Client: The target is a pyridoxamine 5'-phosphate oxidase family protein from Actinomycetota.

Target sequence: MATWGAFADADPELASNALALLTQFGPGLGFLATVRADGGPRLHPICPVVADGQLWAFIIEASPKCADLRRDGRFALHAFPPEAVDDELAITGTAAEVPEAAPGDDRWRRLQAATEAHVGSDGEVLFRLDLESVMVATYASRGAFPPAYRTWRPSA

Starting minibinder sequence: SRRAELERRFREKYARFQARLEEYKEAIKEASENGSEENEERVEEAYRRAVVALIAVMAAAEDLADAGVEEFVDDLFFEVELLFRRRR

Here is the predicted structure of the unmutated complex.
């Protein structure tokens, strides 16, 4: 498992591409997959944040997605589809709840501001998303095939 | 209750989305009256903010639907149509 900062240090070009795909709408935008209590998948839209060398997510505490991550931190994250290109970003890893994080803390406020306050309100909790793998698919043009694939994993 | 908390989270996100949608409509009106590059950039910025707000609403709405509360979700459809009508 690795931080976003470790990823960016190891492969700055790929990290720059990944960040651009994740944040094409300003705030981060994507779909998060979690593991249900019965082992089945759950998929939801999410506004993730890259800041302080970490990848973060605010989750509504009452959401079943929060219970999923508290029980089993495994996740997959796919960036929201770009409007102009077919490029893709897919991340897998493990989420850990940030204990004692609360609205009004300096870090919470910085992360909330990075989402332009769309998330990070009362009733939400903060998770840190640690990286296991990052894949970027780059297409020469819309409708072209195949893409060039780049994958990064932390050293064993 | 869990349902009441999910309804509260939905209403908060929905109110923010409605505000962003109004900003988008205002930006479109201004750009139609004065088609400068600056005004077109403001339309795109307002669009991006509305999309982010919509995603937050969708996440909250899906939690409500999972809990068997579907009447709040139905109103969202019509406002989503308004958002994407201009994107051709």
């Amino acid at each position: 498992m690795a931080t976003w900062g470790a990823f960016a240090d190891a492969d700055p070009e790929l990290a720059s591409n990944a960040l651009a795909l994740l944040t094409q709408f300003g705030p981060g935008l994507g779909f998060l997959a979690t593991v249900r209590a019965d082992g089945g998948p759950r998929l939801h839209p999410i506004c993730p944040v890259v800041a302080d060398g970490q990848l973060w997510a605010f989750i509504i505490e009452a959401s079943p997605k929060c219970a999923d991550l508290r029980r089993d931190g495994r996740f997959a994250l796919h960036a929201f589809p770009p409007e102009a290109v077919d490029d893709e970003l897919a991340i897998t890893g493990t989420a850990a709840e940030v204990p004692e994080a609360a609205p009004g803390d300096d870090r919470w406020r910085r992360l909330q501001a990075a989402t332009e306050a769309h998330v990070g309100s009362d009733g939400e909790v903060l998770f840190r998303l640690d990286l296991e793998s990052v894949m970027v698919a780059t297409y020469a043009s819309r409708g072209a095939f195949p893409p060039a694939y780049r994958t990064w994993r932390p050293s064993a | 209750s869990r349902r009441a908390e999910l309804e509260r989270r939905f209403r908060e996100k929905y109110a923010r989305f409605q505000a962003r949608l109004e900003e988008y409509k205002e930006a479109i009106k201004e750009a139609s009256e004065n088609g400068s590059e600056e005004n077109e950039e403001r339309v795109e910025e307002a669009y991006r903010r509305a999309v982010v707000a919509l995603i937050a609403v969708m996440a909250a709405a899906e939690d409500l639907a999972d809990a068997g509360v579907e009447e709040f979700v139905d109103d969202l459809f019509f406002e989503v149509e308004l958002l994407f009508r201009r994107r051709r």

Consultant: All structures and binding effects here are computed rather than measured, and may be mistaken.

Client: Binder Asp63 hydrogen-bonds to target Ser63 and touches Pro64, while binder Arg87 forms a salt bridge with target Glu83. What do Asp63 to Leu and Arg87 to Gln do to binding?

Consultant: They weaken predicted binding. The mutant has no reliable pose, so its contacts are unknown. Removing either charge could be responsible. The starting design remains the parent sequence.

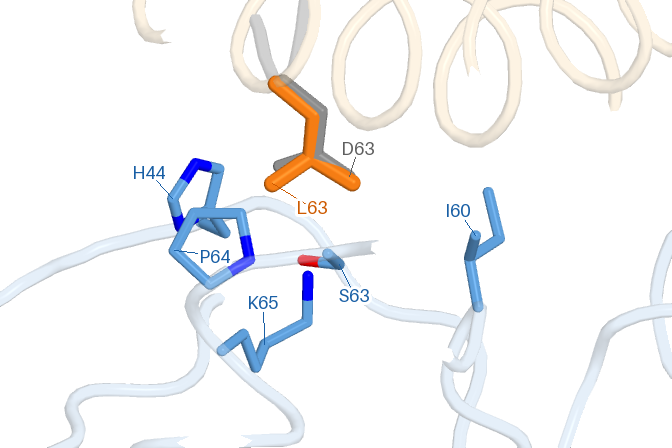
Asp63 to Leu, overlaid on the parent pose near target Ser63 and Pro64, with the old side chain gray, the new orange and target residues blue. Only one of the repeated predictions is pictured each time, with dashes for its possible hydrogen bonds; the discussion ignores those that don't recur across predictions.

Client: Binder Arg16 hydrogen-bonds to the target's Ala117 backbone and lies against His118; binder Tyr47 hydrogen-bonds to target Glu83. True or false: with Arg16 to Thr and Tyr47 to Val, binding falls below the parent's.

Consultant: True, predicted binding is far weaker, so the parent stays. The pose is uncertain, but both replacements are much shorter and may leave gaps.

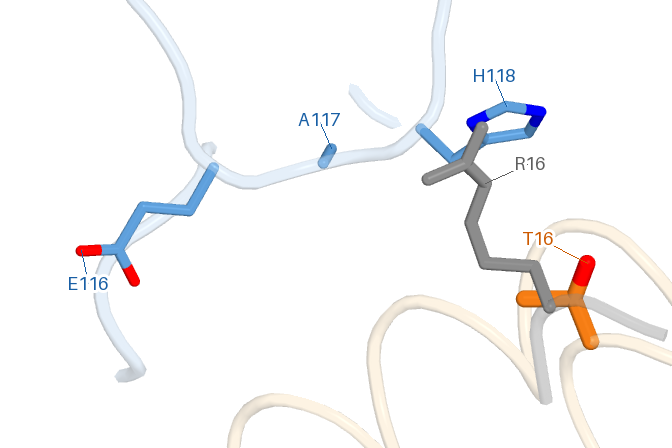
Arg16 to Thr beside target Glu116, Ala117 and His118.

Client: Tell me whether Arg16 to Ala with Asp63 to Ala, at those same target contacts around His118 and Ser63, affects binding.

Consultant: It seems to: predicted binding drops sharply, with no dependable pose, and neither is kept. Both large losses put a small residue at binder position 16, hinting that bulk matters there, though neither isolates it.

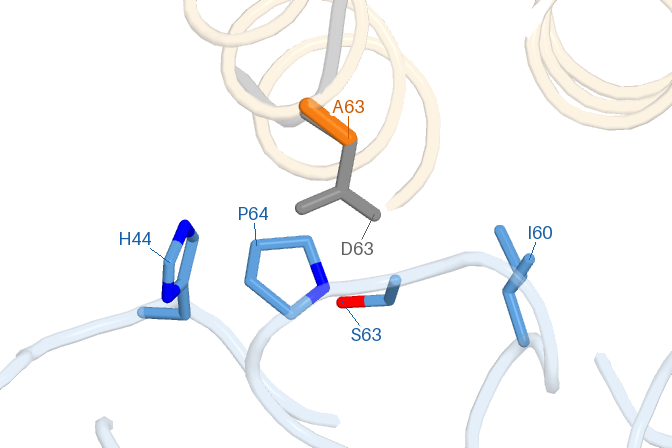
Asp63 to Ala, overlaid on the parent pose near target Ser63 and Pro64.

Client: Binder Arg20 hydrogen-bonds to target His118, binder Ala56 grazes it, and binder Arg48 rests on target Phe25. Characterise the outcome of Arg20 to Lys, Arg48 to Phe and Ala56 to Asn.

Consultant: Impaired binding, as modelled, so the parent stands. Without a trustworthy pose, the cause is unclear.

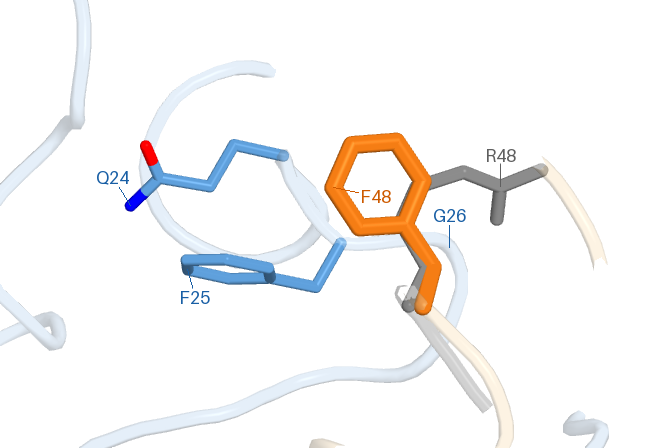
Arg48 to Phe near target Gln24, Phe25 and Gly26.

Client: Binder Lys13 bonds to the target's His118 backbone and Glu124. Binder Val51 touches target Phe25, and binder Val52 touches target Pro27 and His118. Should I expect Lys13 to His, Val51 to Ile and Val52 to Ser to leave binding intact, or change it?

Consultant: Expect it intact; none is adopted. His13 meets target His118, Ile51 keeps Phe25, and Ser52 keeps only Pro27. Binder Arg9 takes over the salt bridge to target Glu124, perhaps compensating.

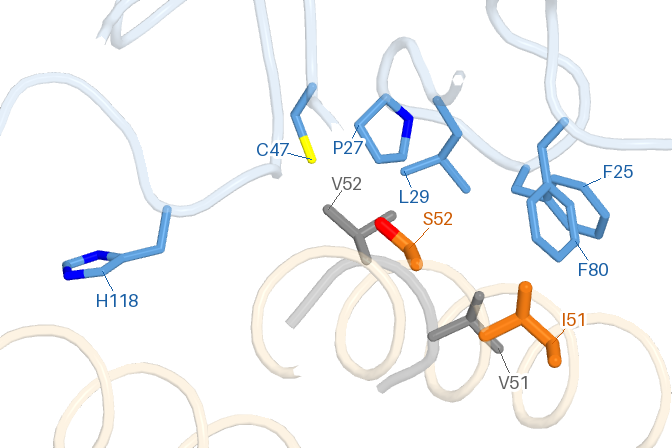
Val52 to Ser and Val51 to Ile near target Phe25, Pro27 and His118.

Client: In the binder's first helix, Arg9 touches target Ile60 and hydrogen-bonds to the Asp122 backbone, while Lys13 holds target His118 and Glu124. What do Arg9 to Phe and Lys13 to Arg do?

Consultant: They greatly strengthen predicted binding, and this mutant becomes the parent. Phe9 lies across target Ile60, Gly123 and Glu124. Arg13 keeps the Glu124 salt bridge, and binder Arg8 picks up the target's Asp122 backbone. The pair plausibly adds nonpolar packing while neighbours cover the polar needs, but their shares cannot be separated.

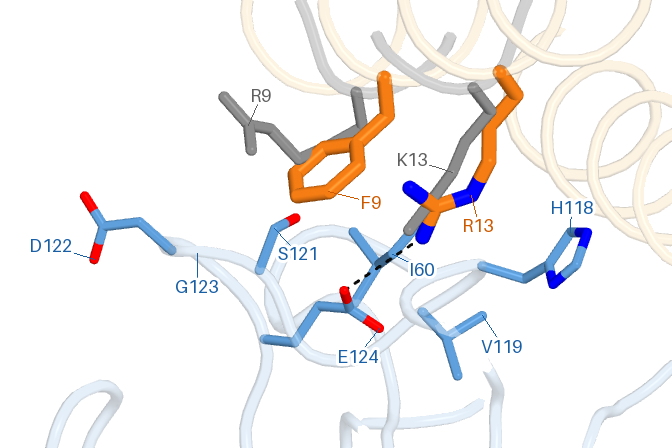
Arg9 to Phe and Lys13 to Arg near target Ile60, Gly123 and Glu124.

Client: Glu62, in the binder's second helix, sits against target Pro45. True or false: with Glu62 to Leu, the binder binds less well than the parent.

Consultant: False; it is predicted to bind better, and Leu62 is kept. It contacts both His44 and Pro45 on a target strand. Their rings probably suit a hydrocarbon side chain better than a carboxylate, which is costly to shield from water.

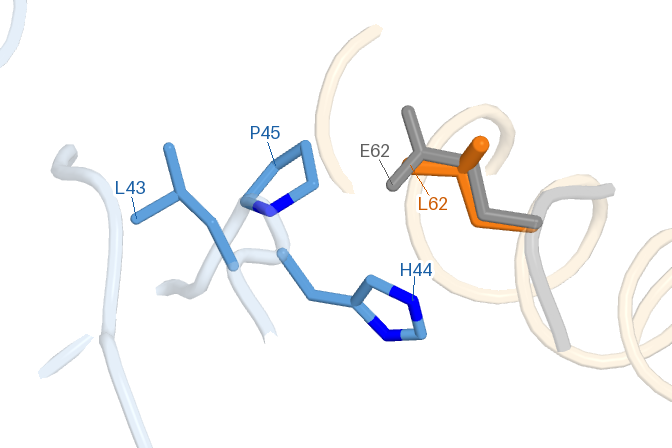
Glu62 to Leu beside target Leu43, His44 and Pro45.

Client: Binder Arg48 rests on target Phe25, and binder Ala56 scarcely reaches target His118 and Val119. Tell me whether Arg48 to Lys with Ala56 to Met affects binding.

Consultant: It seems to: modelled binding improves, and both carry forward. Lys48 keeps target Phe25 and hydrogen-bonds to the Gln24 backbone. Met56 reaches target Pro45, Ile46, Cys47 and Val119, though binder Leu62 loses Pro45. Flexible methionine may fill a nonpolar hollow that alanine leaves empty, but either substitution could contribute.

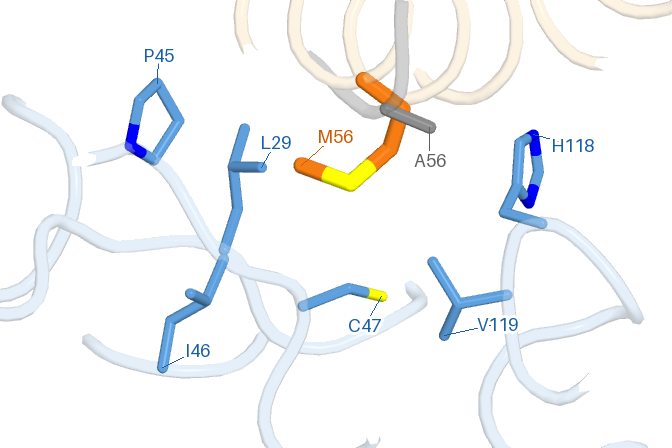
Ala56 to Met among target Pro45, Ile46, Cys47 and Val119.

Client: Binder Glu5 leans on target Ala62. Characterise the outcome of Glu5 to Ser.

Consultant: Unchanged binding, by prediction, so Glu5 stays. Serine hardly reaches Ala62, suggesting that this contact contributes little.

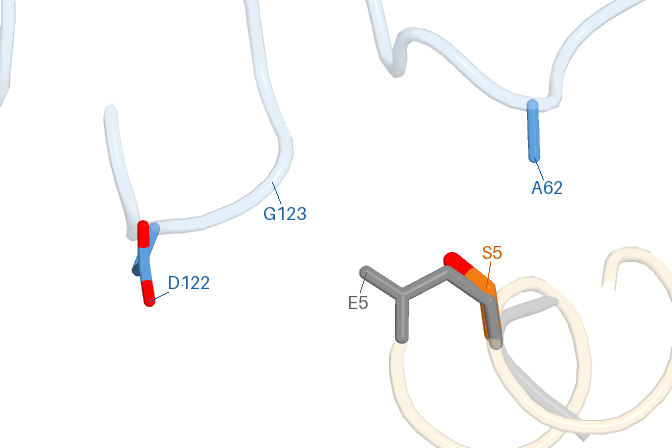
Glu5 to Ser near target Ala62, Asp122 and Gly123.

Client: Binder Arg2 hydrogen-bonds to the target's Ala62 backbone. Should I expect Arg2 to Lys to leave binding intact, or change it?

Consultant: It should stay intact, by prediction, and the parent is retained. Lysine touches Ala62 without that bond, while binder Asp63 and Asp66 gain hydrogen bonds to target His44. The arginine's bond appears dispensable.

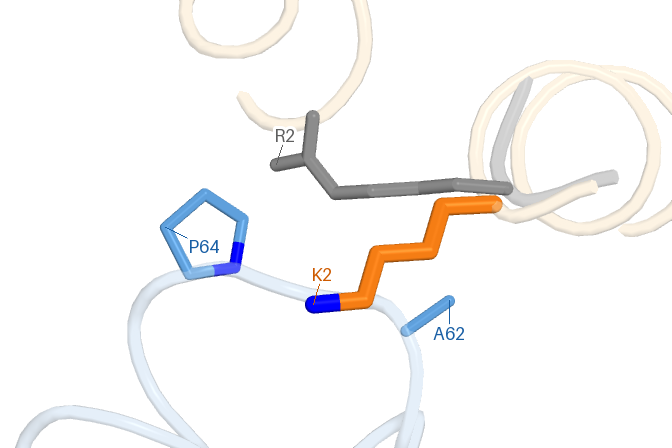
Arg2 to Lys beside target Ala62 and Pro64.

Client: Binder Glu44 has no lasting contact, Tyr47 hydrogen-bonds to target Glu83, and binder Ile55 nestles against target Leu29, Pro45 and Phe80. What do Glu44 to Arg, Tyr47 to Trp and Ile55 to Leu do?

Consultant: They strengthen predicted binding, giving a new parent. Arg44 still has no stable partner, Trp47 settles on target Phe25, and Leu55 adds target Phe31 to its contacts. Binder Val51 also gains target Phe80. Broader nonpolar packing may outweigh losing the bonds from binder Tyr47 and Arg87 to target Glu83, though no substitution is isolated.

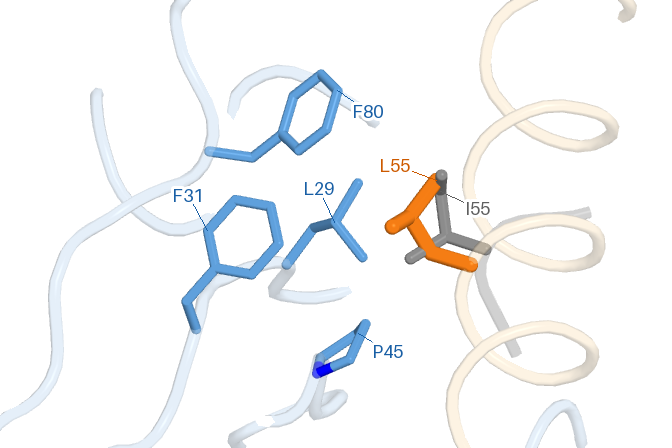
Ile55 to Leu among target Leu29, Phe31, Pro45 and Phe80.

Client: Binder Ala59 touches target Pro45, and binder Arg2 still bonds to target Ala62. True or false: with Arg2 to Lys and Ala59 to Asp, binding falls below the parent's.

Consultant: False; modelled binding is about equal, and neither is adopted. Lys2 again merely touches Ala62. Asp59 keeps target Pro45, hydrogen-bonds to His44 and forms a salt bridge with Lys65, perhaps only repaying the cost of burying its charge.

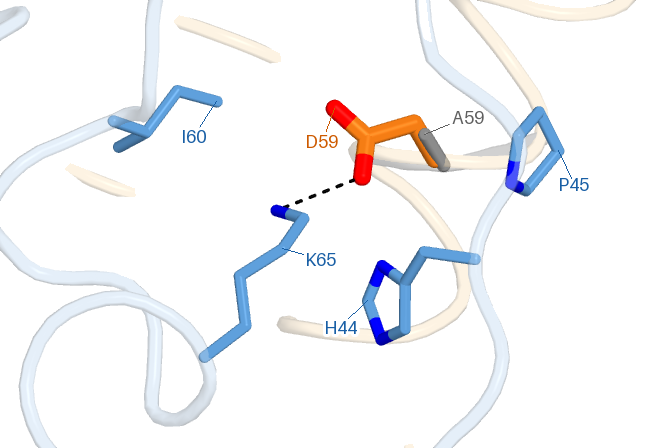
Ala59 to Asp near target His44, Pro45 and Lys65.

Client: Binder Lys48 bonds to the target's Gln24 backbone and rests on Phe25. Tell me whether Lys48 to Gly affects binding.

Consultant: It doesn't appear to in the predictions, so Lys48 remains. Glycine loses the bond and only brushes target Phe25, which binder Val52 now contacts in place of Val51. That tolerance suggests Met56 supplied most of the earlier joint gain.

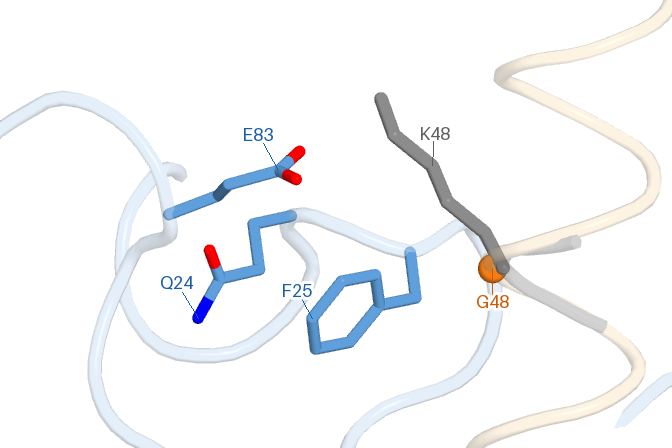
Lys48 to Gly near target Gln24, Phe25 and Glu83.

Client: Binder Phe9 covers target Ile60, Gly123 and Glu124; binder Arg16 holds target Ala117 and His118; binder Lys48 holds target Gln24 and Phe25. Characterise the outcome of Phe9 to Leu, Arg16 to Ile and Lys48 to Leu.

Consultant: Essentially unchanged predicted binding, so the parent stays. Leu9 retains target Ile60, Ile16 retains His118, and Leu48 retains Phe25, while binder Arg44 gains a salt bridge to target Glu83. Nonpolar bulk may suffice at these positions, although that bridge could mask a loss.

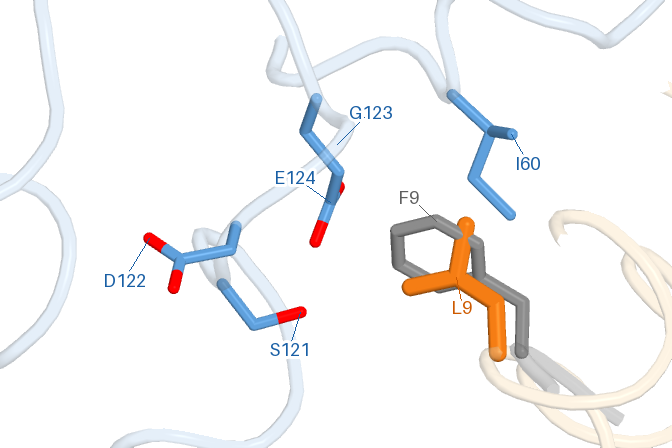
Phe9 to Leu near target Ile60, Gly123 and Glu124.

Client: Binder Ala59 sits on target Pro45. Should I expect Ala59 to Asp alone to leave binding intact, or change it?

Consultant: Expect it intact; Ala59 stays. Aspartate again engages target His44, Pro45 and Lys65, but binder Asp63 loses its own salt bridge to Lys65. One acid may simply displace the other.

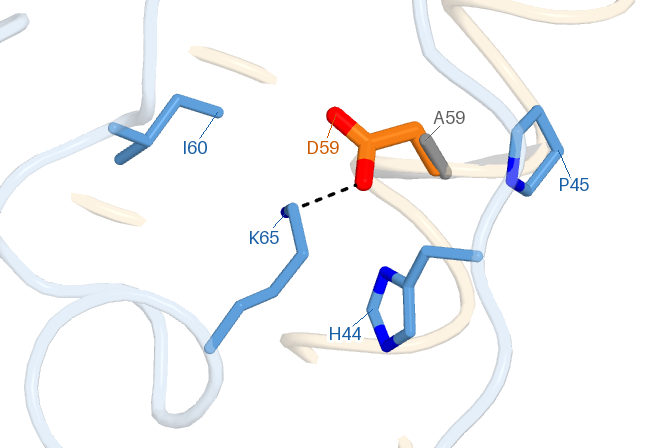
Ala59 to Asp alone beside target His44, Pro45 and Lys65.

Client: Which design is best overall?

Consultant: The current parent, which carries Phe9, Arg13, Arg44, Trp47, Lys48, Leu55, Met56 and Leu62. It has a confident modelled interface and is predicted to bind far better than the start.

Final sequence: SRRAELERFFRERYARFQARLEEYKEAIKEASENGSEENEERVREAWKRAVVALLMVMAAALDLADAGVEEFVDDLFFEVELLFRRRR

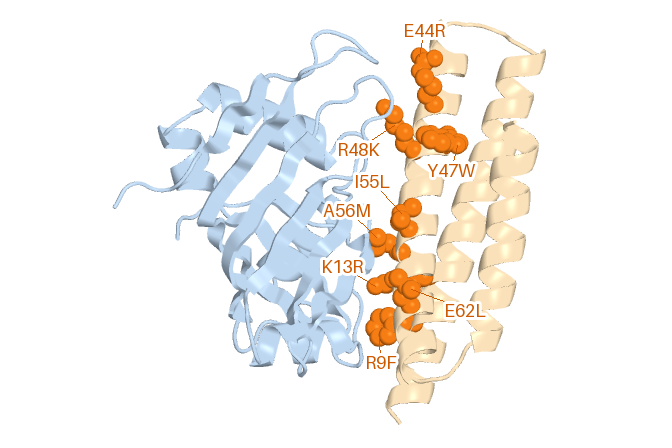
The final complex, with the target pale blue, the binder pale orange and changed side chains as orange spheres.

Client: What does this target want from a binder?

Consultant: The predictions favor nonpolar packing along the binder's second helix: Leu55 against target Leu29, Phe31 and Phe80, Met56 reaching Ile46, Cys47 and Val119, Trp47 on Phe25, and Leu62 on His44. Of these, only Leu62 is tested alone. On the first helix, they favor a large hydrophobe at position 9 over target Ile60, with Arg13 pairing with target Glu124.

Binder positions 2, 5 and 48 look tolerant, and an acid at 59 brings no predicted gain. The predictions argue against glutamate at 62 and, more tentatively, against a small residue at 16 beside target His118 or removing binder Asp63 near target Ser63 and Lys65, since those changes occur only in combinations with uncertain poses.